The target is the Stage 0 sporulation protein A homolog from Eubacteriales.

Target sequence: MMKMIAVDNRPDRLTELADCLRRAFPEAEIEAFIDPGLAVQYSFKNQVDIAFTEHSMRRLDGIQVAEGIHFFRPETMIYLLTDAGVPVRKVTHKEVAGSFTRPLDAADIRKKVLYDHELWERKLRAKHTFFPSNTRSRRSEL

Starting binder sequence: SPEEERREIHKETAEEFKEAFDRFDELIEAVEGLENKEELKEALLDKLIDESLSILAKAKEKFAKVDEREDEEEEEEEEEEE

This is the structural model for those sequences.
Amino acid sequence: MMKMIAVDNRPDRLTELADCLRRAFPEAEIEAFIDPGLAVQYSFKNQVDIAFTEHSMRRLDGIQVAEGIHFFRPETMIYLLTDAGVPVRKVTHKEVAGSFTRPLDAADIRKKVLYDHELWERKLRAKHTFFPSNTRSRRSEL
Amino acid sequence: SPEEERREIHKETAEEFKEAFDRFDELIEAVEGLENKEELKEALLDKLIDESLSILAKAKEKFAKVDEREDEEEEEEEEEEE
């Protein structure tokens, strides 16, 4: 069961995001947060596979949410949401897998997220699979 | 090295977040039996946000200083190659 969170301090945008995510991923469990601080705390207490956060929020913005989640959950894929014409600086934010511009399209989100998730899982398997070295003890234990 | 400093900053920052979240959980539990618990819980949530902002701001400042020192070292090396 894939666990997703949605973060946006505006109730109307959060409802649209959550409904879009339910359509894109009917198999996923989705938790929605108006309060970005609670979203970061939630990721400390609970596994989160994918997070979607509004980029522009007061007090704690989407980049800060991503930084906070990443400190506890470096494996979580994080996406920013923006309005058209709002610039997003992607080059310096290693915590962020990508972004989506409104209006949100469930099919586009599903396609990109599933593609990115496959690549992400391959990277995790490569990191956990120790490639051959001078030690033979790992092989003998298998 | 700059990479070792960045790893240490990340570790310290994650520990600060953990401590703030643990304190929040303890206080939330402690106020559960009180008559004004909803008002107290709201104040605790506001404090958690303020602490999270402070922790992030301190971490970003520390990262920025590491980046600044690294840039200065690169400039000095380029000048010596003239």
């Amino acid at each position: 069961m894939m666990k997703m969170i949605a973060v946006d301090n505006r109730p109307d945008r959060l409802t649209e995001l959550a409904d879009c995510l339910r359509r894109a991923f009917p198999e996923a469990e989705i938790e929605a947060f108006i309060d970005p601080g609670l979203a970061v705390q939630y990721s400390f207490k609970n596994q989160v596979d994918i997070a979607f956060t509004e980029h522009s929020m007061r007090r704690l913005d989407g980049i800060q949410v991503a930084e906070g989640i990443h400190f506890f959950r470096p494996e979580t894929m994080i996406y920013l949401l923006t309005d058209a014409g709002v610039p997003v600086r992607k080059v310096t934010h290693k915590e962020v897998a990508g972004s989506f511009t409104r209006p949100l399209d469930a099919a586009d989100i599903r396609k990109k997220v599933l593609y990115d998730h496959e690549l992400w899982e391959r990277k995790l398997r490569a990191k956990h699979t120790f490639f051959p070295s001078n030690t033979r003890s790992r092989r003998s234990e298998l | 090295s700059p990479e070792e400093e960045r790893r240490e900053i990340h570790k310290e920052t994650a520990e600060e977040f953990k401590e703030a979240f643990d304190r929040f959980d303890e206080l939330i539990e402690a106020v559960e039996g009180l008559e004004n618990k909803e008002e107290l819980k709201e104040a605790l949530l506001d404090k958690l946000i303020d602490e999270s902002l402070s922790i992030l701001a301190k971490a970003k400042e520390k990262f920025a200083k590491v980046d600044e020192r690294e840039d200065e070292e690169e400039e000095e090396e380029e000048e010596e190659e003239e």

All structures and outcomes here are computational predictions, assessed at the binding interface rather than measured.

What's the verdict on the binder mutation S52I?

Favourable: predicted binding improves greatly. S52, on the binder's second helix, has no stable contact with the target, whereas isoleucine reaches target G37 and V40. Glycine has no side chain, so it probably leaves room beside the valine that a larger, nonpolar residue can fill. This variant becomes the template, the best design so far and the one on which further mutations are made.

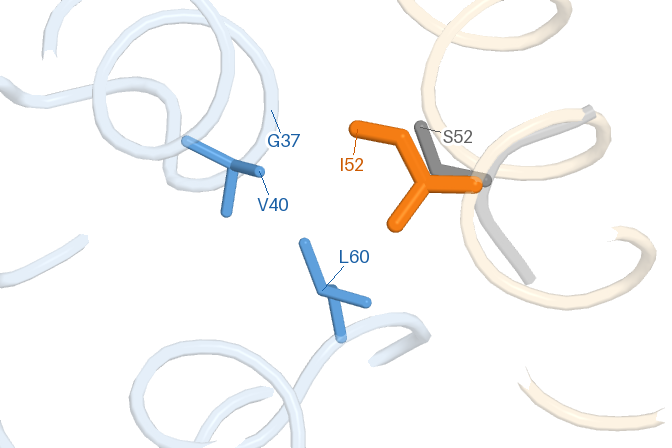
S52I beside target G37, V40 and L60, with the old side chain in gray, the new one in orange and target residues in blue. The close-ups each come from a single predicted structure, whose polar contacts are dashed; the text goes by what most predictions agree on, which may be fewer bonds.

I need a binder at least as good as the template. Does the F17Y variant clear that bar?

No, its predicted binding falls short. F17, on the binder's first helix, lies against target F71 and F72. Tyrosine keeps F71 but trades F72 for target F44, while binder F63 also meets F71. The added hydroxyl may be awkward to bury among these aromatic rings. The template keeps F17.

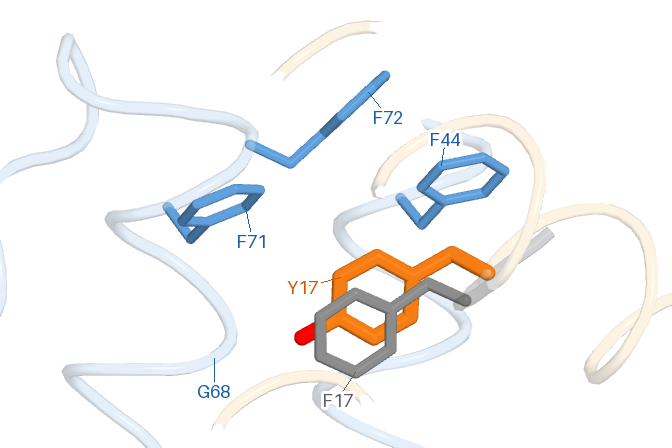
F17Y with target F44, G68, F71 and F72.

Quick sanity check on K18Y, L45I and L56Q together: gain, loss, or wash?

A predicted wash. On the first helix, binder position 18 switches from target F44 to F72. On the second, I45 keeps leucine's contacts with target D35 and L38, and Q56 exchanges contact with target E67 and G68 for a hydrogen bond to the backbone of target Q64. Binder L48 and I49 lose touch with target G37 and L60, respectively. Gains and losses may cancel, and none of these mutations is kept.

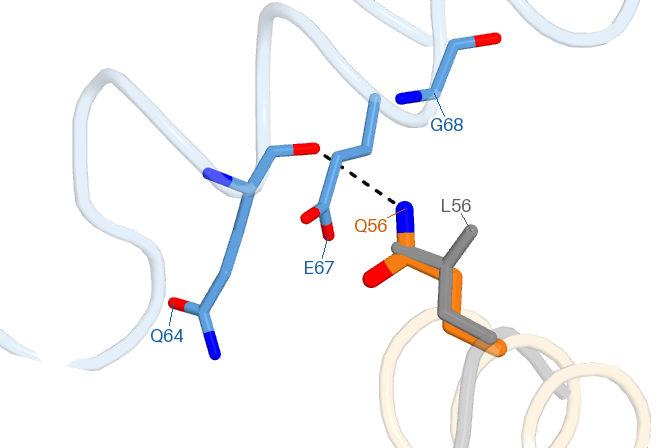
L56Q with target Q64, E67 and G68.

Might the F21M variant be expected to bind the target more poorly?

Yes, much poorer binding is expected. Binder F21, on the first helix, nestles among target V40, Q41, F44 and F72, with a backbone hydrogen bond to Q41. Methionine retains only the packing against Q41 and F44, and binder F17, K18 and I52 give up contacts too, though some new ones form. A flexible nonpolar chain seems a poor substitute for the broad, rigid ring, so F21 stays.

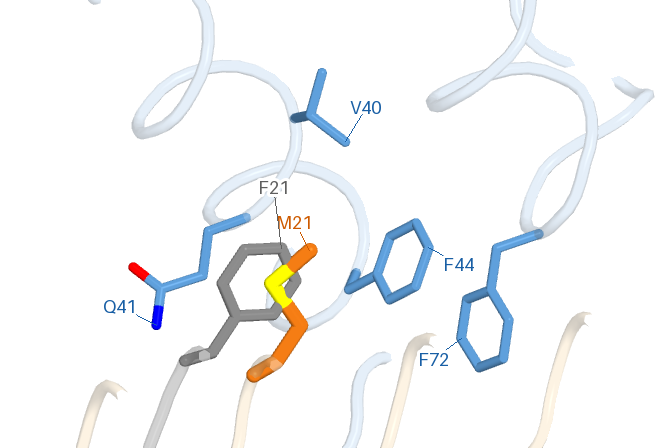
F21M with target V40, Q41, F44 and F72.

What's the verdict on combining F17A, F24R and L45F?

Unfavourable, with far weaker predicted binding. In the template, binder F17 touches target F71 and F72, binder F24 touches target L38 and Q41, and binder L45 touches target D35 and L38. The variant cannot be placed reliably on the target, so its contacts are unknown. Stripping rings from the first helix while adding bulk to the second could spoil the fit, but no single mutation can be blamed. The template stands.

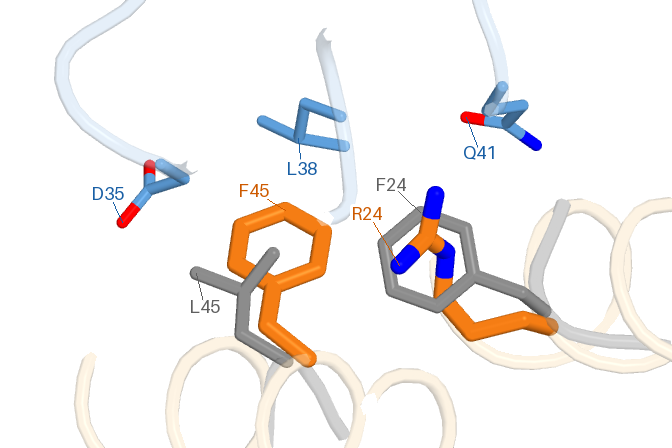
L45F and F24R near target D35, L38 and Q41, with the variant laid onto the template's pose.

Does a variant with A14E, F21Q and I49L at least match the template?

No, it is predicted to fall far short, and it docks differently. Binder A14 only grazes target F44, F71 and F72, while its glutamate replacement ends up near the like charge of target E67. Binder Q21 leaves phenylalanine's site for target F71, and position 49 moves from target R59 and L60 to Q41 and F72. Making the first helix's nonpolar face more polar plausibly drives the rearrangement. Nothing carries forward.

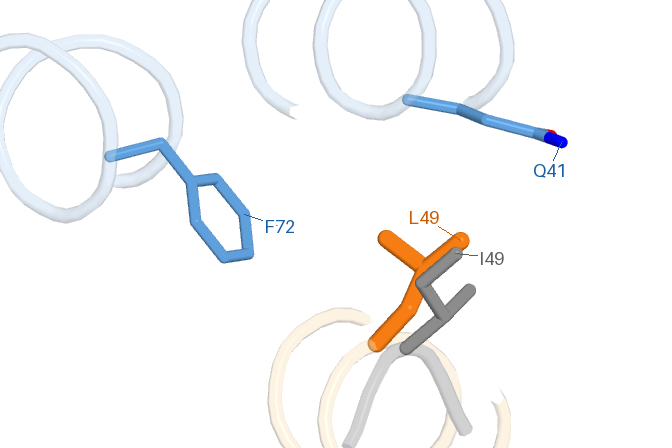
I49L near target Q41 and F72, with the old binder laid onto the new pose.

A quick check on H10Y, L48V and L56F: gain, loss, or wash?

A large predicted loss. Binder Y10 still rests against target F71 but lacks histidine's hydrogen bond to that residue's backbone. The shorter V48 no longer holds leucine's contact with target G37. Binder F56 keeps target E67 and G68 and adds F71, so an extra contact is no guarantee of a better design. The lost interactions may matter more, or the ring may crowd its site. The template is unchanged.

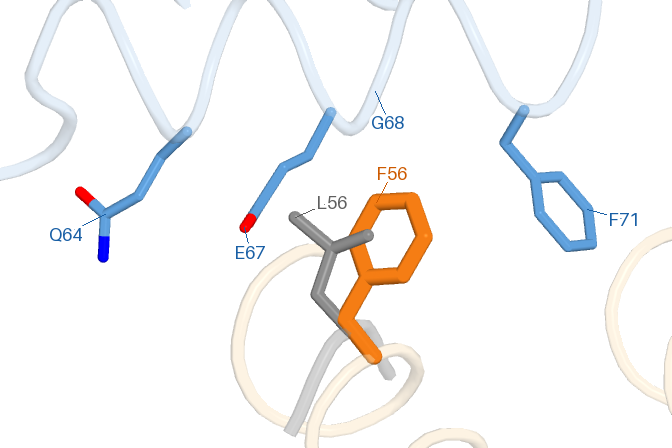
L56F with target Q64, E67, G68 and F71.

Might the L53K variant be expected to bind more poorly?

No; predicted binding is similar. Binder L53, on the second helix, touches target L60 and Q64. Lysine lies along target R59 and L60 and hydrogen bonds to the backbone of R59, but also brings its positive charge close to that arginine. The repulsion may offset the new bond, and the template keeps L53.

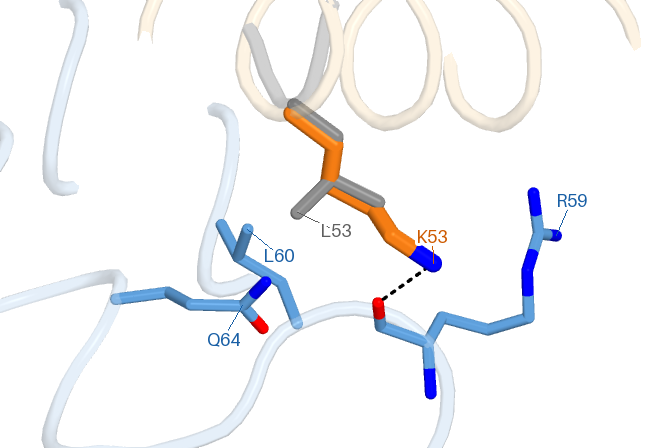
L53K near target R59, L60 and Q64, with the old binder laid onto the new pose.

What's the verdict on D25S, L56W and K60F together?

Unfavourable: computed binding is much weaker. In the template, binder D25 hydrogen bonds to target Q41 and forms a salt bridge with target K45, while binder K60 pairs with target E67. Neither serine nor phenylalanine can supply those charges, and tryptophan may be too large where binder L56 meets target E67 and G68. These remain guesses, because the variant yields no trustworthy bound arrangement. It is set aside.

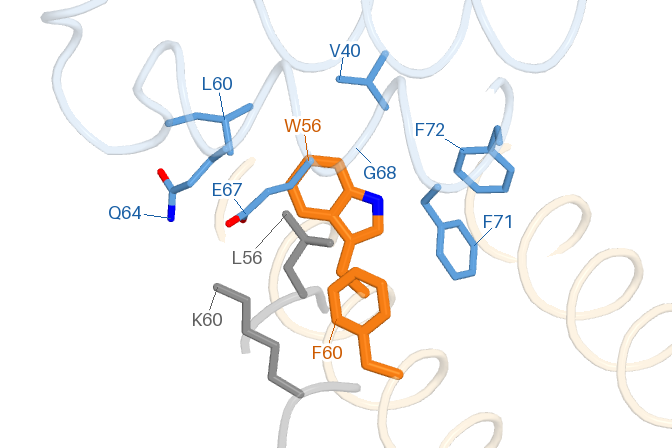
L56W and K60F with target residues including Q64, E67, G68 and F71.

I need something no worse than the template. Does the variant with F24R, I49L and L56I qualify?

No, it misses by a wide margin in the prediction. Binder R24 only brushes target L38 and Q41, against which phenylalanine sits closely. Binder L49 keeps target L60 but swaps R59 for P36, and I56 has just a glancing contact with target Q64, E67 and G68. Looser packing along both helices is a possible cause, though the mutations' effects cannot be separated. None is kept.

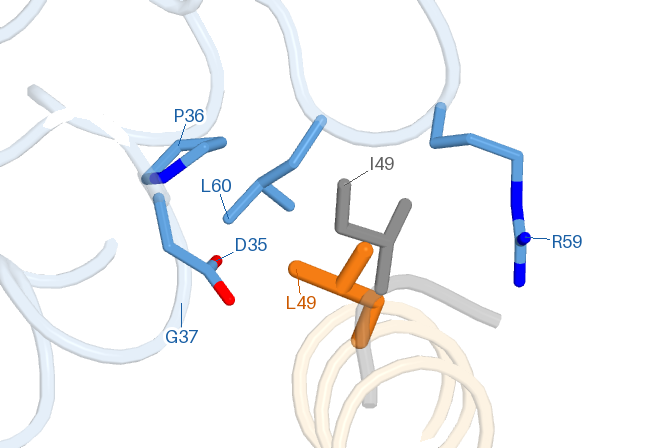
I49L with target D35, P36, G37, R59 and L60.

Quick sanity check on S54E: gain, loss, or wash?

A wash, as modelled. Neither serine nor glutamate at this second-helix position makes lasting contact with the target, which probably explains why the added charge matters little. Binder L45 loses target D35 and binder I49 loses target L60, at no evident cost. The template retains S54.

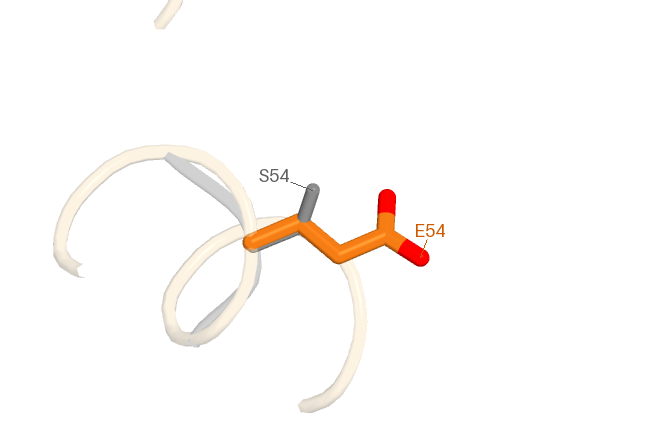
S54E, with no target residue close enough to be drawn.

Might combining F17Y, F21I and K60R be expected to weaken binding?

Yes, far poorer binding is expected. Binder Y17 contacts target V40, F44 and F71 but loses F72, while binder I21 reaches only target Q41 and F44. Binder R60, although still positive, fails to keep the salt bridge with target E67, and binder H10 loses its hydrogen bond to the target backbone. F17Y is unfavourable alone, and isoleucine at 21 sheds the same partners as methionine, so several changes may contribute. The template stays as it is.

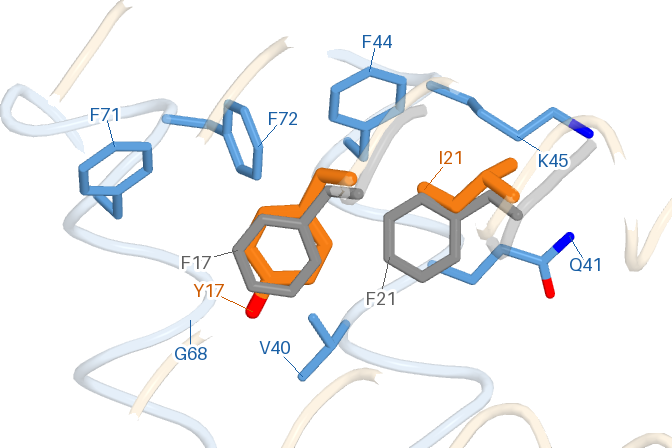
F21I and F17Y with target residues including V40, Q41, F44, F71 and F72.

What's the verdict on E8V, A14Y and I49G together?

Favourable: predicted binding improves. Where alanine scarcely reaches the target's aromatic patch, binder Y14 settles against target F44 and F72. Position 8 has no stable target contact before or after. Binder G49 gives up most of isoleucine's contact with target R59 and L60, yet binder E42 gains a salt bridge and a backbone hydrogen bond with R59, and binder D46 pairs with target R58. Tyrosine may fill a gap while glycine lets the second helix approach this arginine-bearing loop, but neither is tested alone. All three mutations enter the new template, alongside S52I.

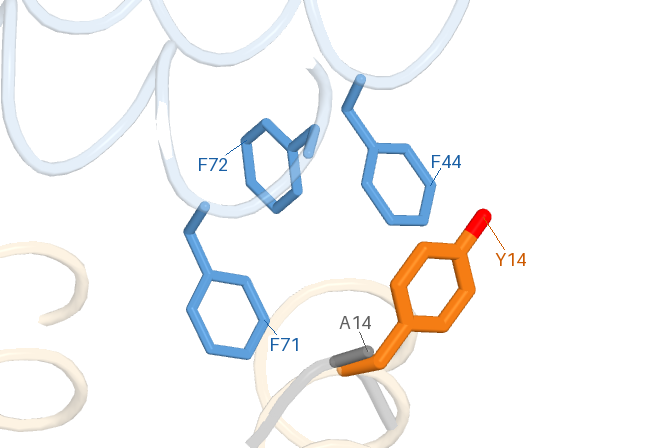
A14Y with target F44, F71 and F72.

I need a binder at least as good as this new template. Does K60E clear the bar?

No, its predicted binding falls far below it. Binder K60, on the second helix, forms a salt bridge with target E67, and glutamate puts a negative charge next to that acid instead. The binder shifts, bringing its L45 and D46 against target R59 and its F63 against target F71. These contacts apparently cannot make up for turning attraction into repulsion, so K60 stays.

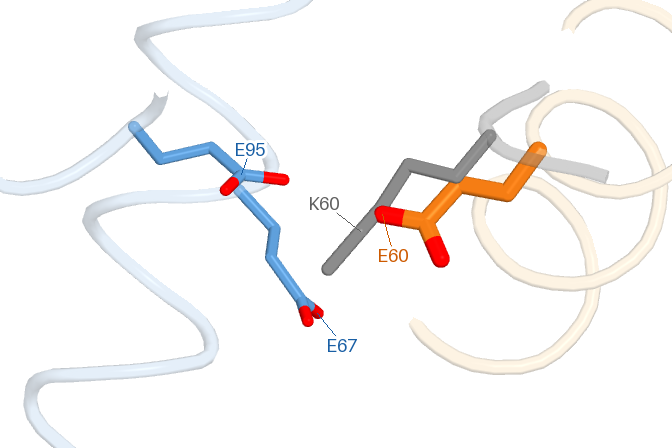
K60E near target E67 and E95, with the old binder laid onto the new pose.

A quick check on E19A: gain, loss, or wash?

A predicted wash. Binder position 19 is on the first helix, but neither glutamate nor alanine there engages the target consistently. Removing the charge therefore seems to take nothing from the interface. The template keeps E19.

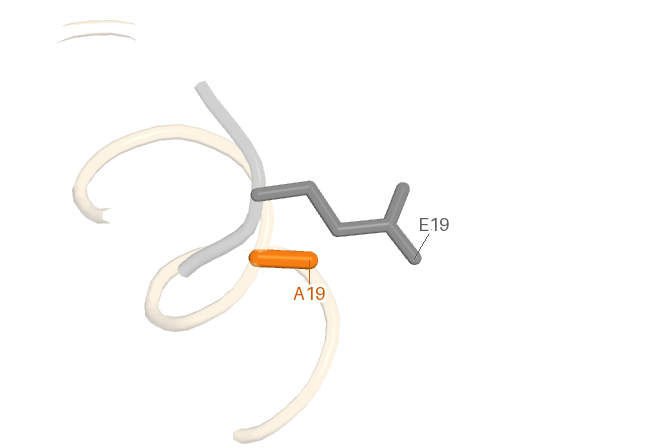
E19A, with no target residue near enough to show.

Might the E42D variant be expected to bind the target more poorly?

No; similar binding is expected. Aspartate at this second-helix position preserves both the salt bridge and the backbone hydrogen bond with target R59. The long, flexible arginine can probably accommodate a slightly shorter acidic partner. E42 remains in the template.

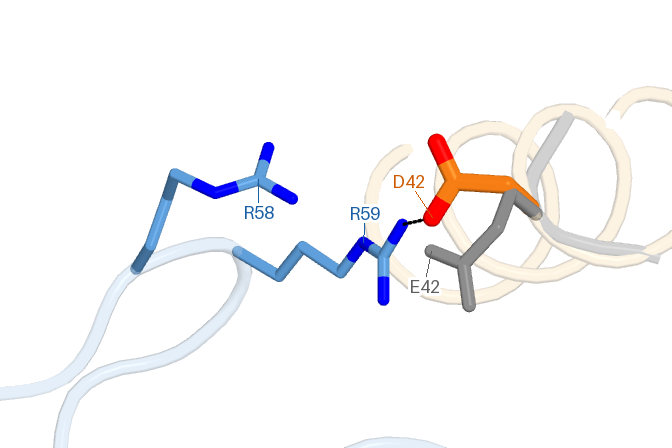
E42D with target R58 and R59.

What's the verdict on Y14F, F21Q and F24M together?

Unfavourable, with much weaker modelled binding. Binder F14 keeps tyrosine's contacts with target F44 and F72. Binder Q21 hydrogen bonds to the backbone of target Q41 and touches Q41 and K45, but abandons target V40, F44 and F72. Binder M24 merely skims Q41, and target F71 exchanges binder F17 for L56 and F63. Given the result for F21M, losing the ring at 21 is the likeliest cause, though it is not isolated here. The variant is dropped.

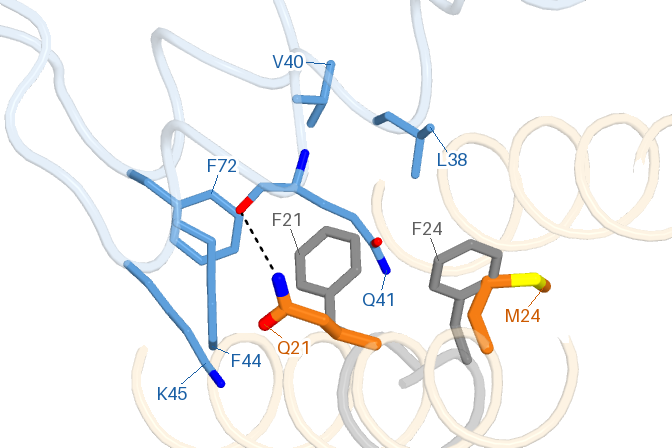
F21Q and F24M with target L38, V40, Q41, F44, K45 and F72.

Does the F24H variant do at least as well as the template?

Yes, it roughly matches it in the prediction. On the first helix, histidine touches target L38 and Q41 more lightly than phenylalanine does. Meanwhile binder F21 gains a backbone hydrogen bond to Q41, and binder L45 reaches target R59. Either these compensate, or close packing at 24 matters less than at 21. With no clear gain, F24 stays.

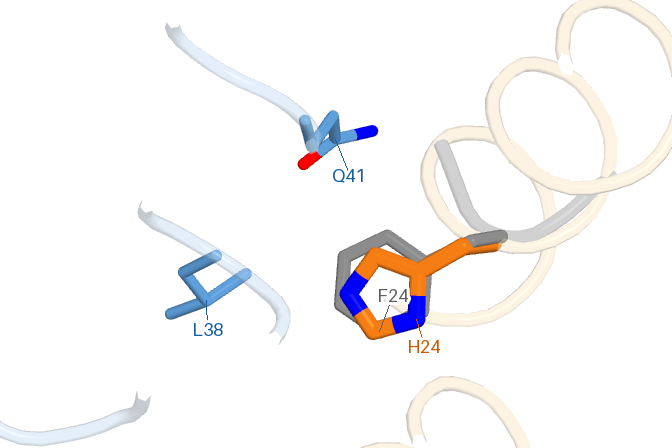
F24H with target L38 and Q41.

Which design comes out best overall?

It is the template carrying E8V, A14Y, I49G and S52I. It is predicted to bind far better than the starting design, and its interface is modelled with confidence.

Final binder sequence: SPEEERRVIHKETYEEFKEAFDRFDELIEAVEGLENKEELKEALLDKLGDEILSILAKAKEKFAKVDEREDEEEEEEEEEEE

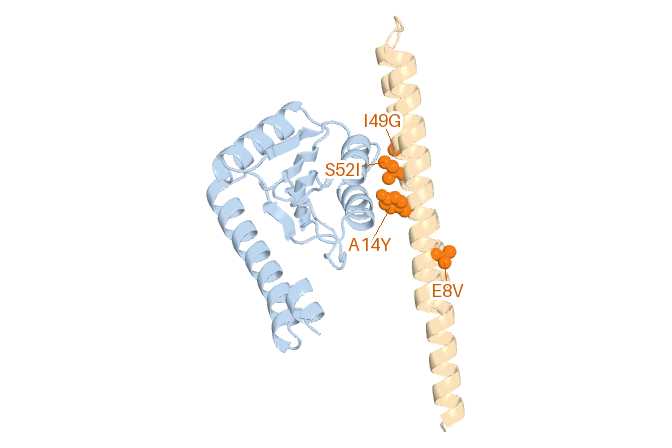
The whole final complex, with the target in pale blue, the binder in pale orange and side chains that differ from the start as orange spheres.

What does this target want from a binder?

The predictions favour an aromatic face on the binder's first helix, set against target F44, F71 and F72. Phenylalanine does better than methionine at 21 and tyrosine at 17, and Y14 extends this face as part of a beneficial combination. On the second helix, they favour a nonpolar side chain such as I52 over target G37 and V40, the clearest single gain, with binder L45, L48, L53 and L56 continuing the nonpolar strip.

Around this core they favour complementary charges, most clearly binder K60 opposite target E67. Acids at binder 42 and 46 meet target R58 and R59, binder D25 pairs with target K45, and binder H10 hydrogen bonds to the backbone of target F71, though the separate value of these contacts is untested. Binder positions 19, 24, 42 and 53, as well as 54, tolerate the single mutations tried.

The predictions argue against removing the ring at binder 21, adding a hydroxyl at 17 or placing an acid at 60. Arginine at 24 and aromatic bulk at 56 also deserve caution, although both appear only in variants with other mutations.